Single changes to a minibinder against a DUF7718 domain-containing protein

The target is a DUF7718 domain-containing protein from Haloferacales.

Target sequence: MSAPSLPTGYDVSKHVPAGRRDCLLTVGFDQHQQQIPRFLVQLHYRVAADPIEWTAIARMDHNETSALGHDVYYKGLHVDVARRSQPTVHLQLAHAPLPISRGAVIRGCANYLKREAEYFVDVFEEHRSPGRPPPWSDGGEPTPMFIRSRRVEEKT

Starting binder sequence: QREKYNLDLKADQEKALELFGKILKDSLESAKSGSSSSKGRFSVDDLILFYDMFSDLIDDEEEKKEFKEIIEEIAKLN

Predicted structure:
Amino acid sequence: MSAPSLPTGYDVSKHVPAGRRDCLLTVGFDQHQQQIPRFLVQLHYRVAADPIEWTAIARMDHNETSALGHDVYYKGLHVDVARRSQPTVHLQLAHAPLPISRGAVIRGCANYLKREAEYFVDVFEEHRSPGRPPPWSDGGEPTPMFIRSRRVEEKT
Amino acid sequence: QREKYNLDLKADQEKALELFGKILKDSLESAKSGSSSSKGRFSVDDLILFYDMFSDLIDDEEEKKEFKEIIEEIAKLN
Repeated sequence: MSAPSLPTGYDVSKHVPAGRRDCLLTVGFDQHQQQIPRFLVQLHYRVAADPIEWTAIARMDHNETSALGHDVYYKGLHVDVARRSQPTVHLQLAHAPLPISRGAVIRGCANYLKREAEYFVDVFEEHRSPGRPPPWSDGGEPTPMFIRSRRVEEKT
Repeated sequence: QREKYNLDLKADQEKALELFGKILKDSLESAKSGSSSSKGRFSVDDLILFYDMFSDLIDDEEEKKEFKEIIEEIAKLN
């Protein structure tokens, strides 16, 4: 089974389960001088099966190393939402300041995209308007994100 | 230097585990001394993220437990 490409140019990158067979997350981040200055979390959707094609349908990112980058601690948290035949929509999920660390934000983004994958698929397929995204919040009790990279020996 | 903290899990599994161990060791020493560099130190949430990214490279459950205990100790010192 083919997987979407990992994001390039990050120090750490990994596939993460998205809770659906037709979806997968990718997480990428840099580490520098004991900080995480940049990250990207994406929800990928399998848009075709023969041949297998993946496309990113939701994207959440942070960059504090470039003047043109989106620093979530100053500009707030957003999600870029793809649609099959219309332009990407940029939706704000939370306003600055964010009172949590970059590691918590990354885990929160992954959990949010996993939790709301059905919404993002429905918006991509244009079965649903993007107008009011599901709220970004930790929902009180964080779901543990013990992400296992599948060391796959699922099949012979 | 930057390569010292490069977490490319696919190509350099043994090196990645060494770097993860060093990150935890340095973070624990920094938490105990209270005198980290002026640039700061990884938060507990950062270390949990690193654990989540690396834990599937660790086959030995006792070693996994040791890494989690180090993160818990750092959290207590904060």

All structures and outcomes here are computed predictions, not measurements.

One would expect the binder's Tyr5 to Thr variant to bind the target about as tightly as the starting design. Neither residue makes steady target contact from this loop position. The pose shifts and binder Met53 comes to rest against target Ser13, with no net benefit. The starting design remains the current lead.

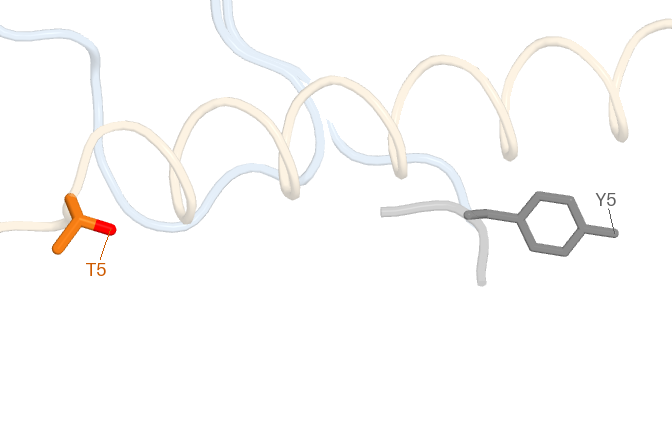
Binder Tyr5 to Thr, with the old side chain gray and the new one orange; target residues, blue in close-ups, are too distant to be drawn here. In every panel, a dashed line is a polar contact in that particular model; the text goes by what most predictions agree on, which may be fewer bonds.

Changing Asn6 to His leaves predicted affinity about as it is. In this same loop, the asparagine only grazes target Asp11 and the histidine only grazes target Ser13, so neither seems to contribute much. The change is not kept.

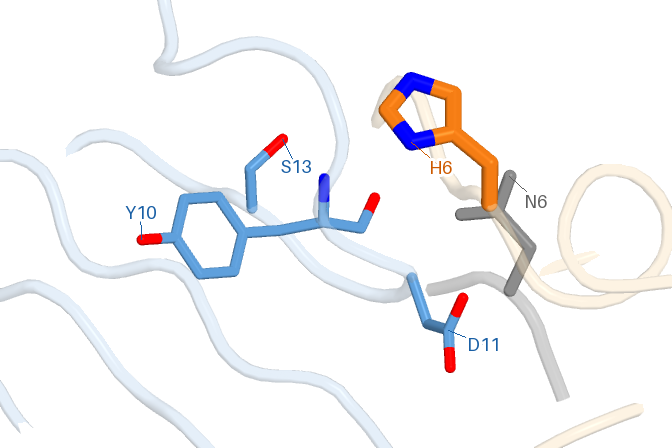
Binder Asn6 to His, with target Tyr10, Asp11 and Ser13.

Following Phe42 to Tyr, the binder is predicted to bind more strongly. The loop phenylalanine lies against target Gln31, Gln34, Gln35 and Ile36. In a shifted pose, tyrosine stays against Gln34 and Gln35 and forms a hydrogen bond to Gln31. A ring bearing a hydroxyl plausibly suits this glutamine-rich patch by offering both a packing surface and a polar partner. This variant becomes the current lead.

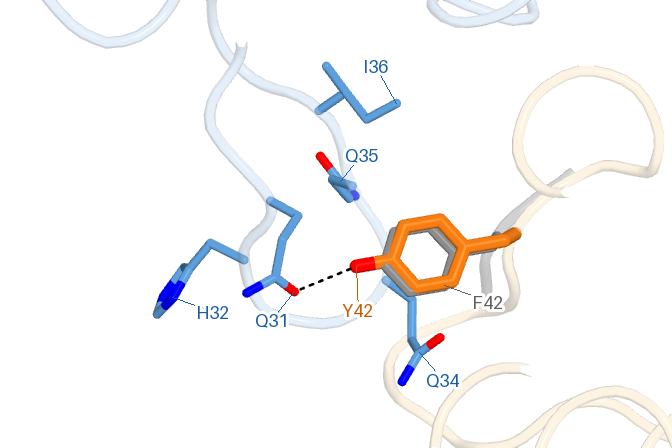
Binder Phe42 to Tyr, with target Gln31, His32, Gln34, Gln35 and Ile36.

The Asp52 to Tyr variant is expected to bind far more weakly than the current lead. The aspartate, on helix 2, lightly touches target Arg107, Met145, Ile147 and Ser149. With tyrosine, the binder cannot be placed reliably. Added bulk or the loss of a negative charge near the arginine may be responsible. Asp52 stays.

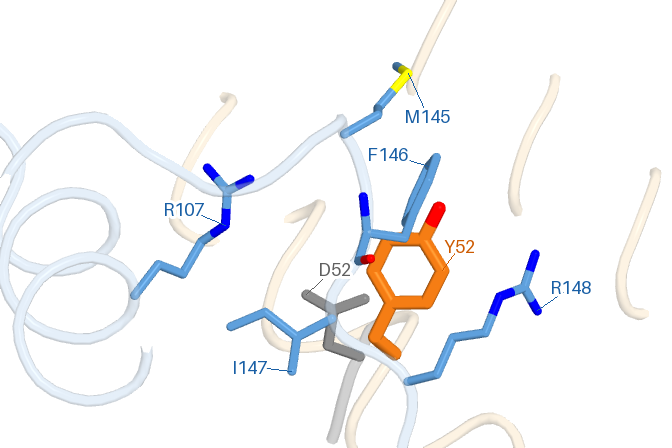
Binder Asp52 to Tyr, overlaid on the earlier pose, with target Arg107, Met145, Phe146, Ile147 and Arg148.

Changing Asp56 to Glu weakens predicted affinity. Both acids form a salt bridge from helix 2 to target Lys14, and glutamate also lies against it. Elsewhere, binder Leu19 loses target Gln31, binder Ile48 loses target Met145, and binder Tyr51 moves from target Phe146 to Ile147. The longer side chain may keep the charge pair at the cost of the surrounding fit. The change is dropped.

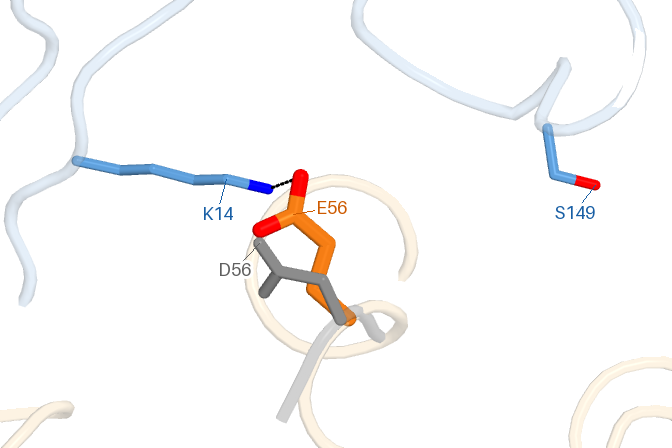
Binder Asp56 to Glu, with target Lys14 and Ser149.

Following Lys68 to Arg, modelled binding is about as strong as before. Either residue leans from helix 3 onto target Phe146, and their long, positively charged side chains appear interchangeable there. The current lead keeps lysine.

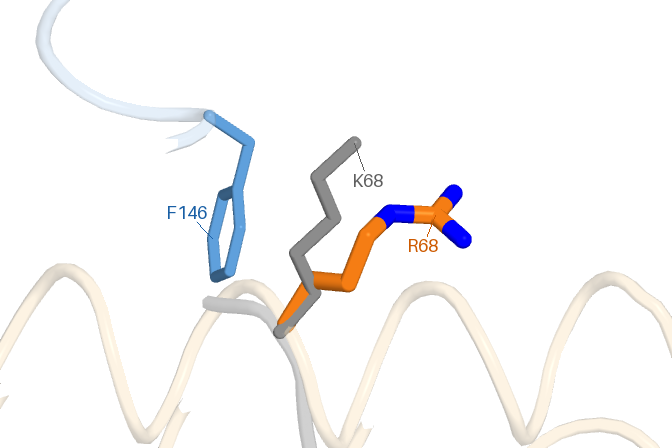
Binder Lys68 to Arg, with target Phe146.

One would expect the Asp56 to Leu variant to bind much more weakly. Leucine branches like aspartate but has no charge to sustain the salt bridge with target Lys14. No dependable pose emerges, so losing that bridge is only the inferred cause. The variant is set aside.

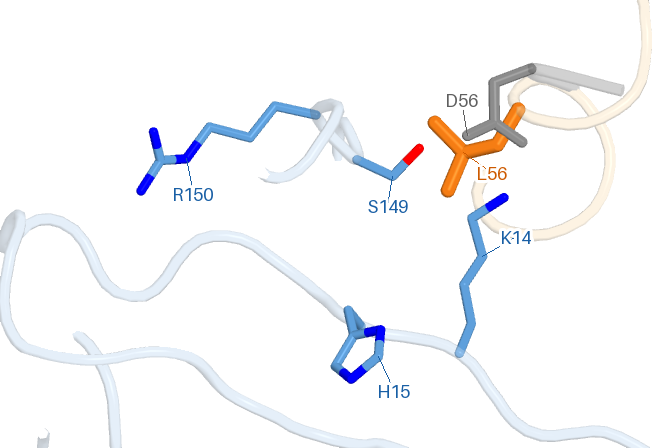
Binder Asp56 to Leu, overlaid on the earlier pose, with target Lys14, His15, Ser149 and Arg150.

Changing Arg41 to Lys lowers computed affinity. Both loop residues just brush target Gln34, but the pose shifts and binder Ile48 parts from target Met145. The charge is preserved, and the local contacts do not explain the decline. Arg41 stays.

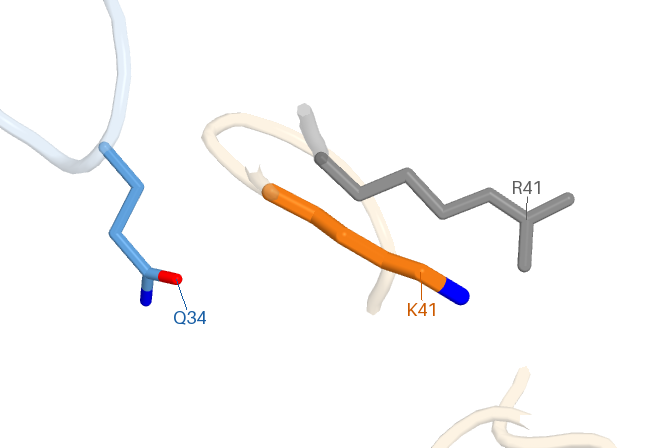
Binder Arg41 to Lys, with target Gln34.

Following Asp52 to Thr, the binder is predicted to bind more weakly. Faint contacts with target Arg107, Met145, Ile147 and Ser149 give way to a faint one with target Lys14, while binder Glu72 settles against target Ile147. Since small and large neutral replacements both fall short, the negative charge probably matters more than its light contacts suggest. The current lead is unchanged.

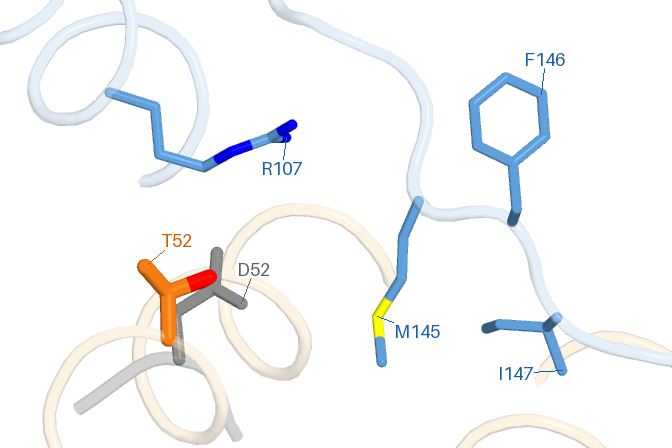
Binder Asp52 to Thr, with target Arg107, Met145, Phe146 and Ile147.

The Lys39 to Pro variant is expected to bind far more tightly than the current lead. The loop lysine rests against target Gln33, whereas proline has no steady target contact. The gains lie near the binder's N-terminus: its Lys4 forms a salt bridge with target Asp11, and its Asp8 sits against target His15 and hydrogen-bonds to that residue's backbone. Binder Leu19, Ser43 and Ile48 lose their contacts with target Gln31, Ser101 and Met145, respectively. The benefit looks indirect, perhaps because removing the lysine lets the binder settle differently. This variant becomes the current lead.

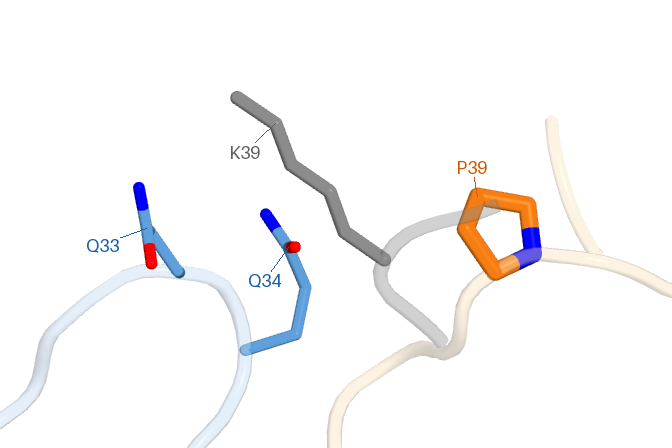
Binder Lys39 to Pro, with target Gln33 and Gln34.

Changing Asp56 to Tyr sharply reduces predicted affinity. A neutral ring replaces the acid paired with target Lys14, and the binder's placement becomes uncertain. Taken with glutamate and leucine, this suggests that the site favors both a negative charge and a short reach. Asp56 is retained.

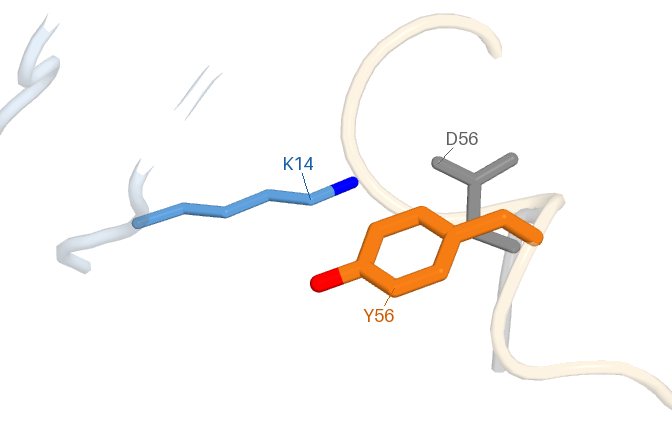
Binder Asp56 to Tyr, overlaid on the earlier pose, with target Lys14.

Following Phe54 to Gln, modelled binding is far weaker. Both residues touch target Val12 from helix 2, but the pose shifts, and binder Arg2 loses its salt bridges to target Asp11 and Asp30 and its contact with target His32. A polar amide is probably a poorer partner for valine than a hydrophobic ring, which may also help position the binder's N-terminal loop. The change is not kept.

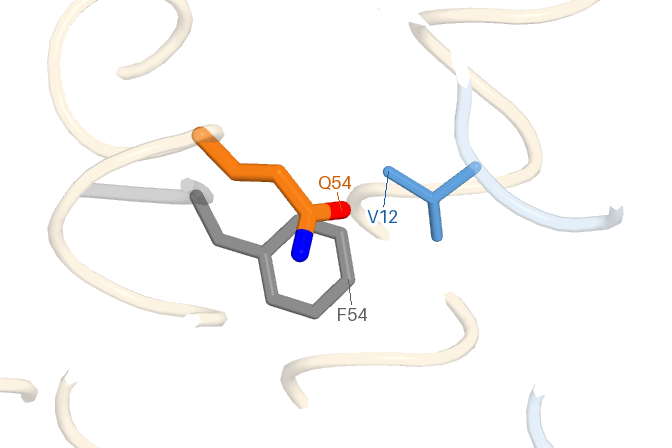
Binder Phe54 to Gln, with target Val12.

One would expect the Leu7 to Ser variant to bind much more weakly. The loop leucine lies against target Val12 and Lys14, and its backbone hydrogen-bonds to that of target Ser13. Serine holds none of these contacts, the pose shifts, and binder Arg2 again loses the same partners. The hydrophobic side chain seems to hold the loop against the target strand. Leu7 stays.

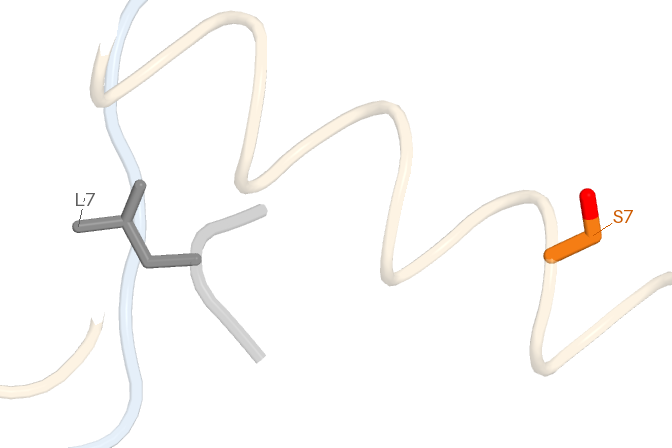
Binder Leu7 to Ser, with no target residue near enough to be drawn.

Changing Tyr5 to Ser greatly weakens computed affinity. In the current lead, the tyrosine's backbone hydrogen-bonds to the backbones of target Asp11 and Ser13. Serine has no steady contact, the pose moves, and binder Arg2 comes away from target Asp11, Asp30 and His32. Tyrosine may favor the extended shape needed for strand pairing. Threonine was perhaps tolerated earlier because this position had not yet engaged the target, though it also suits strands better than serine. The variant is dropped.

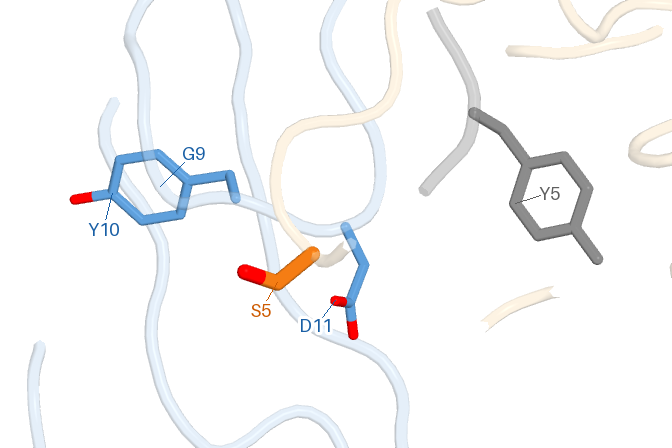
Binder Tyr5 to Ser, with target Gly9, Tyr10 and Asp11.

Following Leu7 to Val, the binder is predicted to bind far more weakly. Valine loses leucine's contacts with target Val12, Ser13 and Lys14. Salt bridges also disappear between binder Arg2 and target Asp11 and Asp30, and between binder Lys4 and target Asp11. Hydrophobicity alone appears insufficient, as valine and serine both lack leucine's reach. The current lead stands.

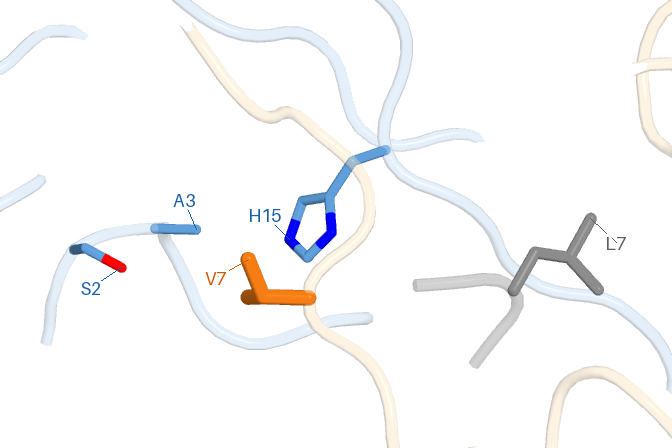
Binder Leu7 to Val, with target Ser2, Ala3 and His15.

The Lys10 to Pro variant is expected to bind more tightly than the current lead. Neither residue steadily touches the target from this helix 1 position, so contacts do not explain the gain. Proline restricts the backbone and might steady the junction with the N-terminal loop. This variant becomes the current lead.

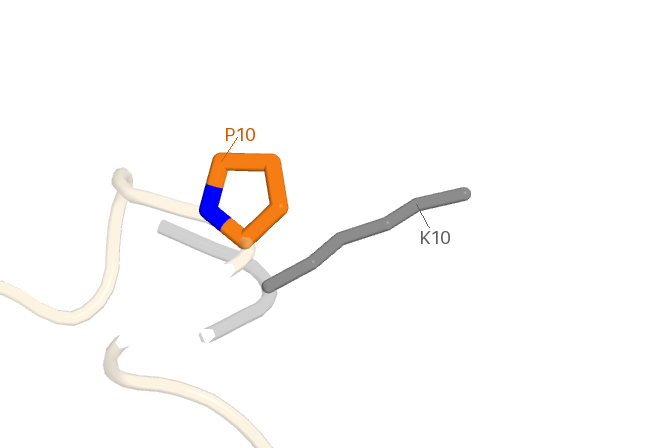
Binder Lys10 to Pro, with no target residue near enough to be drawn.

Changing Pro39 to Thr leaves predicted affinity about the same. Where proline has no steady contact, threonine grazes target Gln34, and binder Tyr42 no longer packs against target Gln31. The earlier gain at position 39 therefore probably owes more to removing lysine than to proline's rigidity. Pro39 is retained.

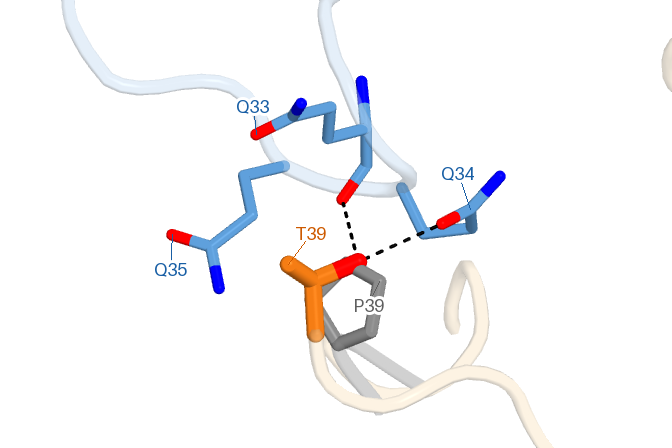
Binder Pro39 to Thr, with target Gln33, Gln34 and Gln35.

The best design overall carries Phe42 to Tyr, Lys39 to Pro and Lys10 to Pro. It is predicted to bind far more strongly than the starting design, and its interface is modelled with confidence.

Final binder sequence: QREKYNLDLPADQEKALELFGKILKDSLESAKSGSSSSPGRYSVDDLILFYDMFSDLIDDEEEKKEFKEIIEEIAKLN

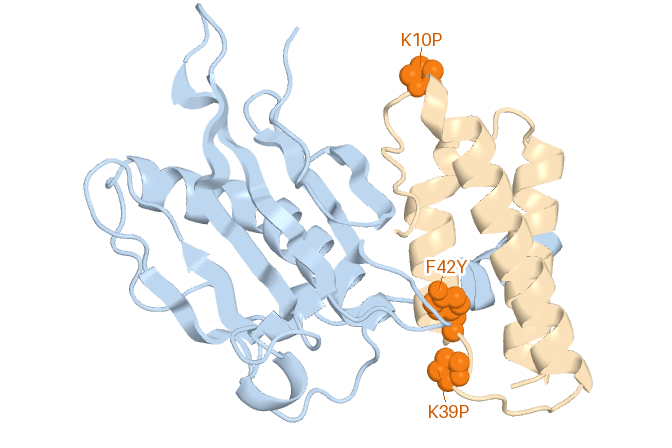
The whole final complex, with the target pale blue, the binder pale orange and the side chains that differ from the start as orange spheres.

Against this target, the predictions favor a helix with a hydrophobic center and acidic flanks. Binder Leu49, Phe50 and Met53 cover target Phe29, while binder Asp45 and Asp46 hydrogen-bond to target Ser101 and the Gly103 backbone, respectively, although no variant tests these positions. The variants support an aromatic residue at binder position 54 against target Val12, and aspartates at 52 and 56, which in the final model form salt bridges with target Arg107 and Lys14. Tyrosine at binder position 42 suits the target's glutamine-rich loop, and either lysine or arginine at 68 serves against target Phe146.

The predictions also favor an N-terminal loop paired with the target strand from Asp11 to His15. Binder Tyr5 and Leu7 supply backbone hydrogen bonds, the leucine adds hydrophobic packing, and binder Arg2 and Lys4 offer positive charge to target Asp11. Proline is preferred to lysine at binder position 10, as is proline or threonine at 39. The changes to avoid in the binder are neutralizing Asp52 or Asp56, lengthening Asp56, shortening Leu7, making Phe54 polar, replacing Arg41 with lysine, and putting serine at position 5 once the loop is paired.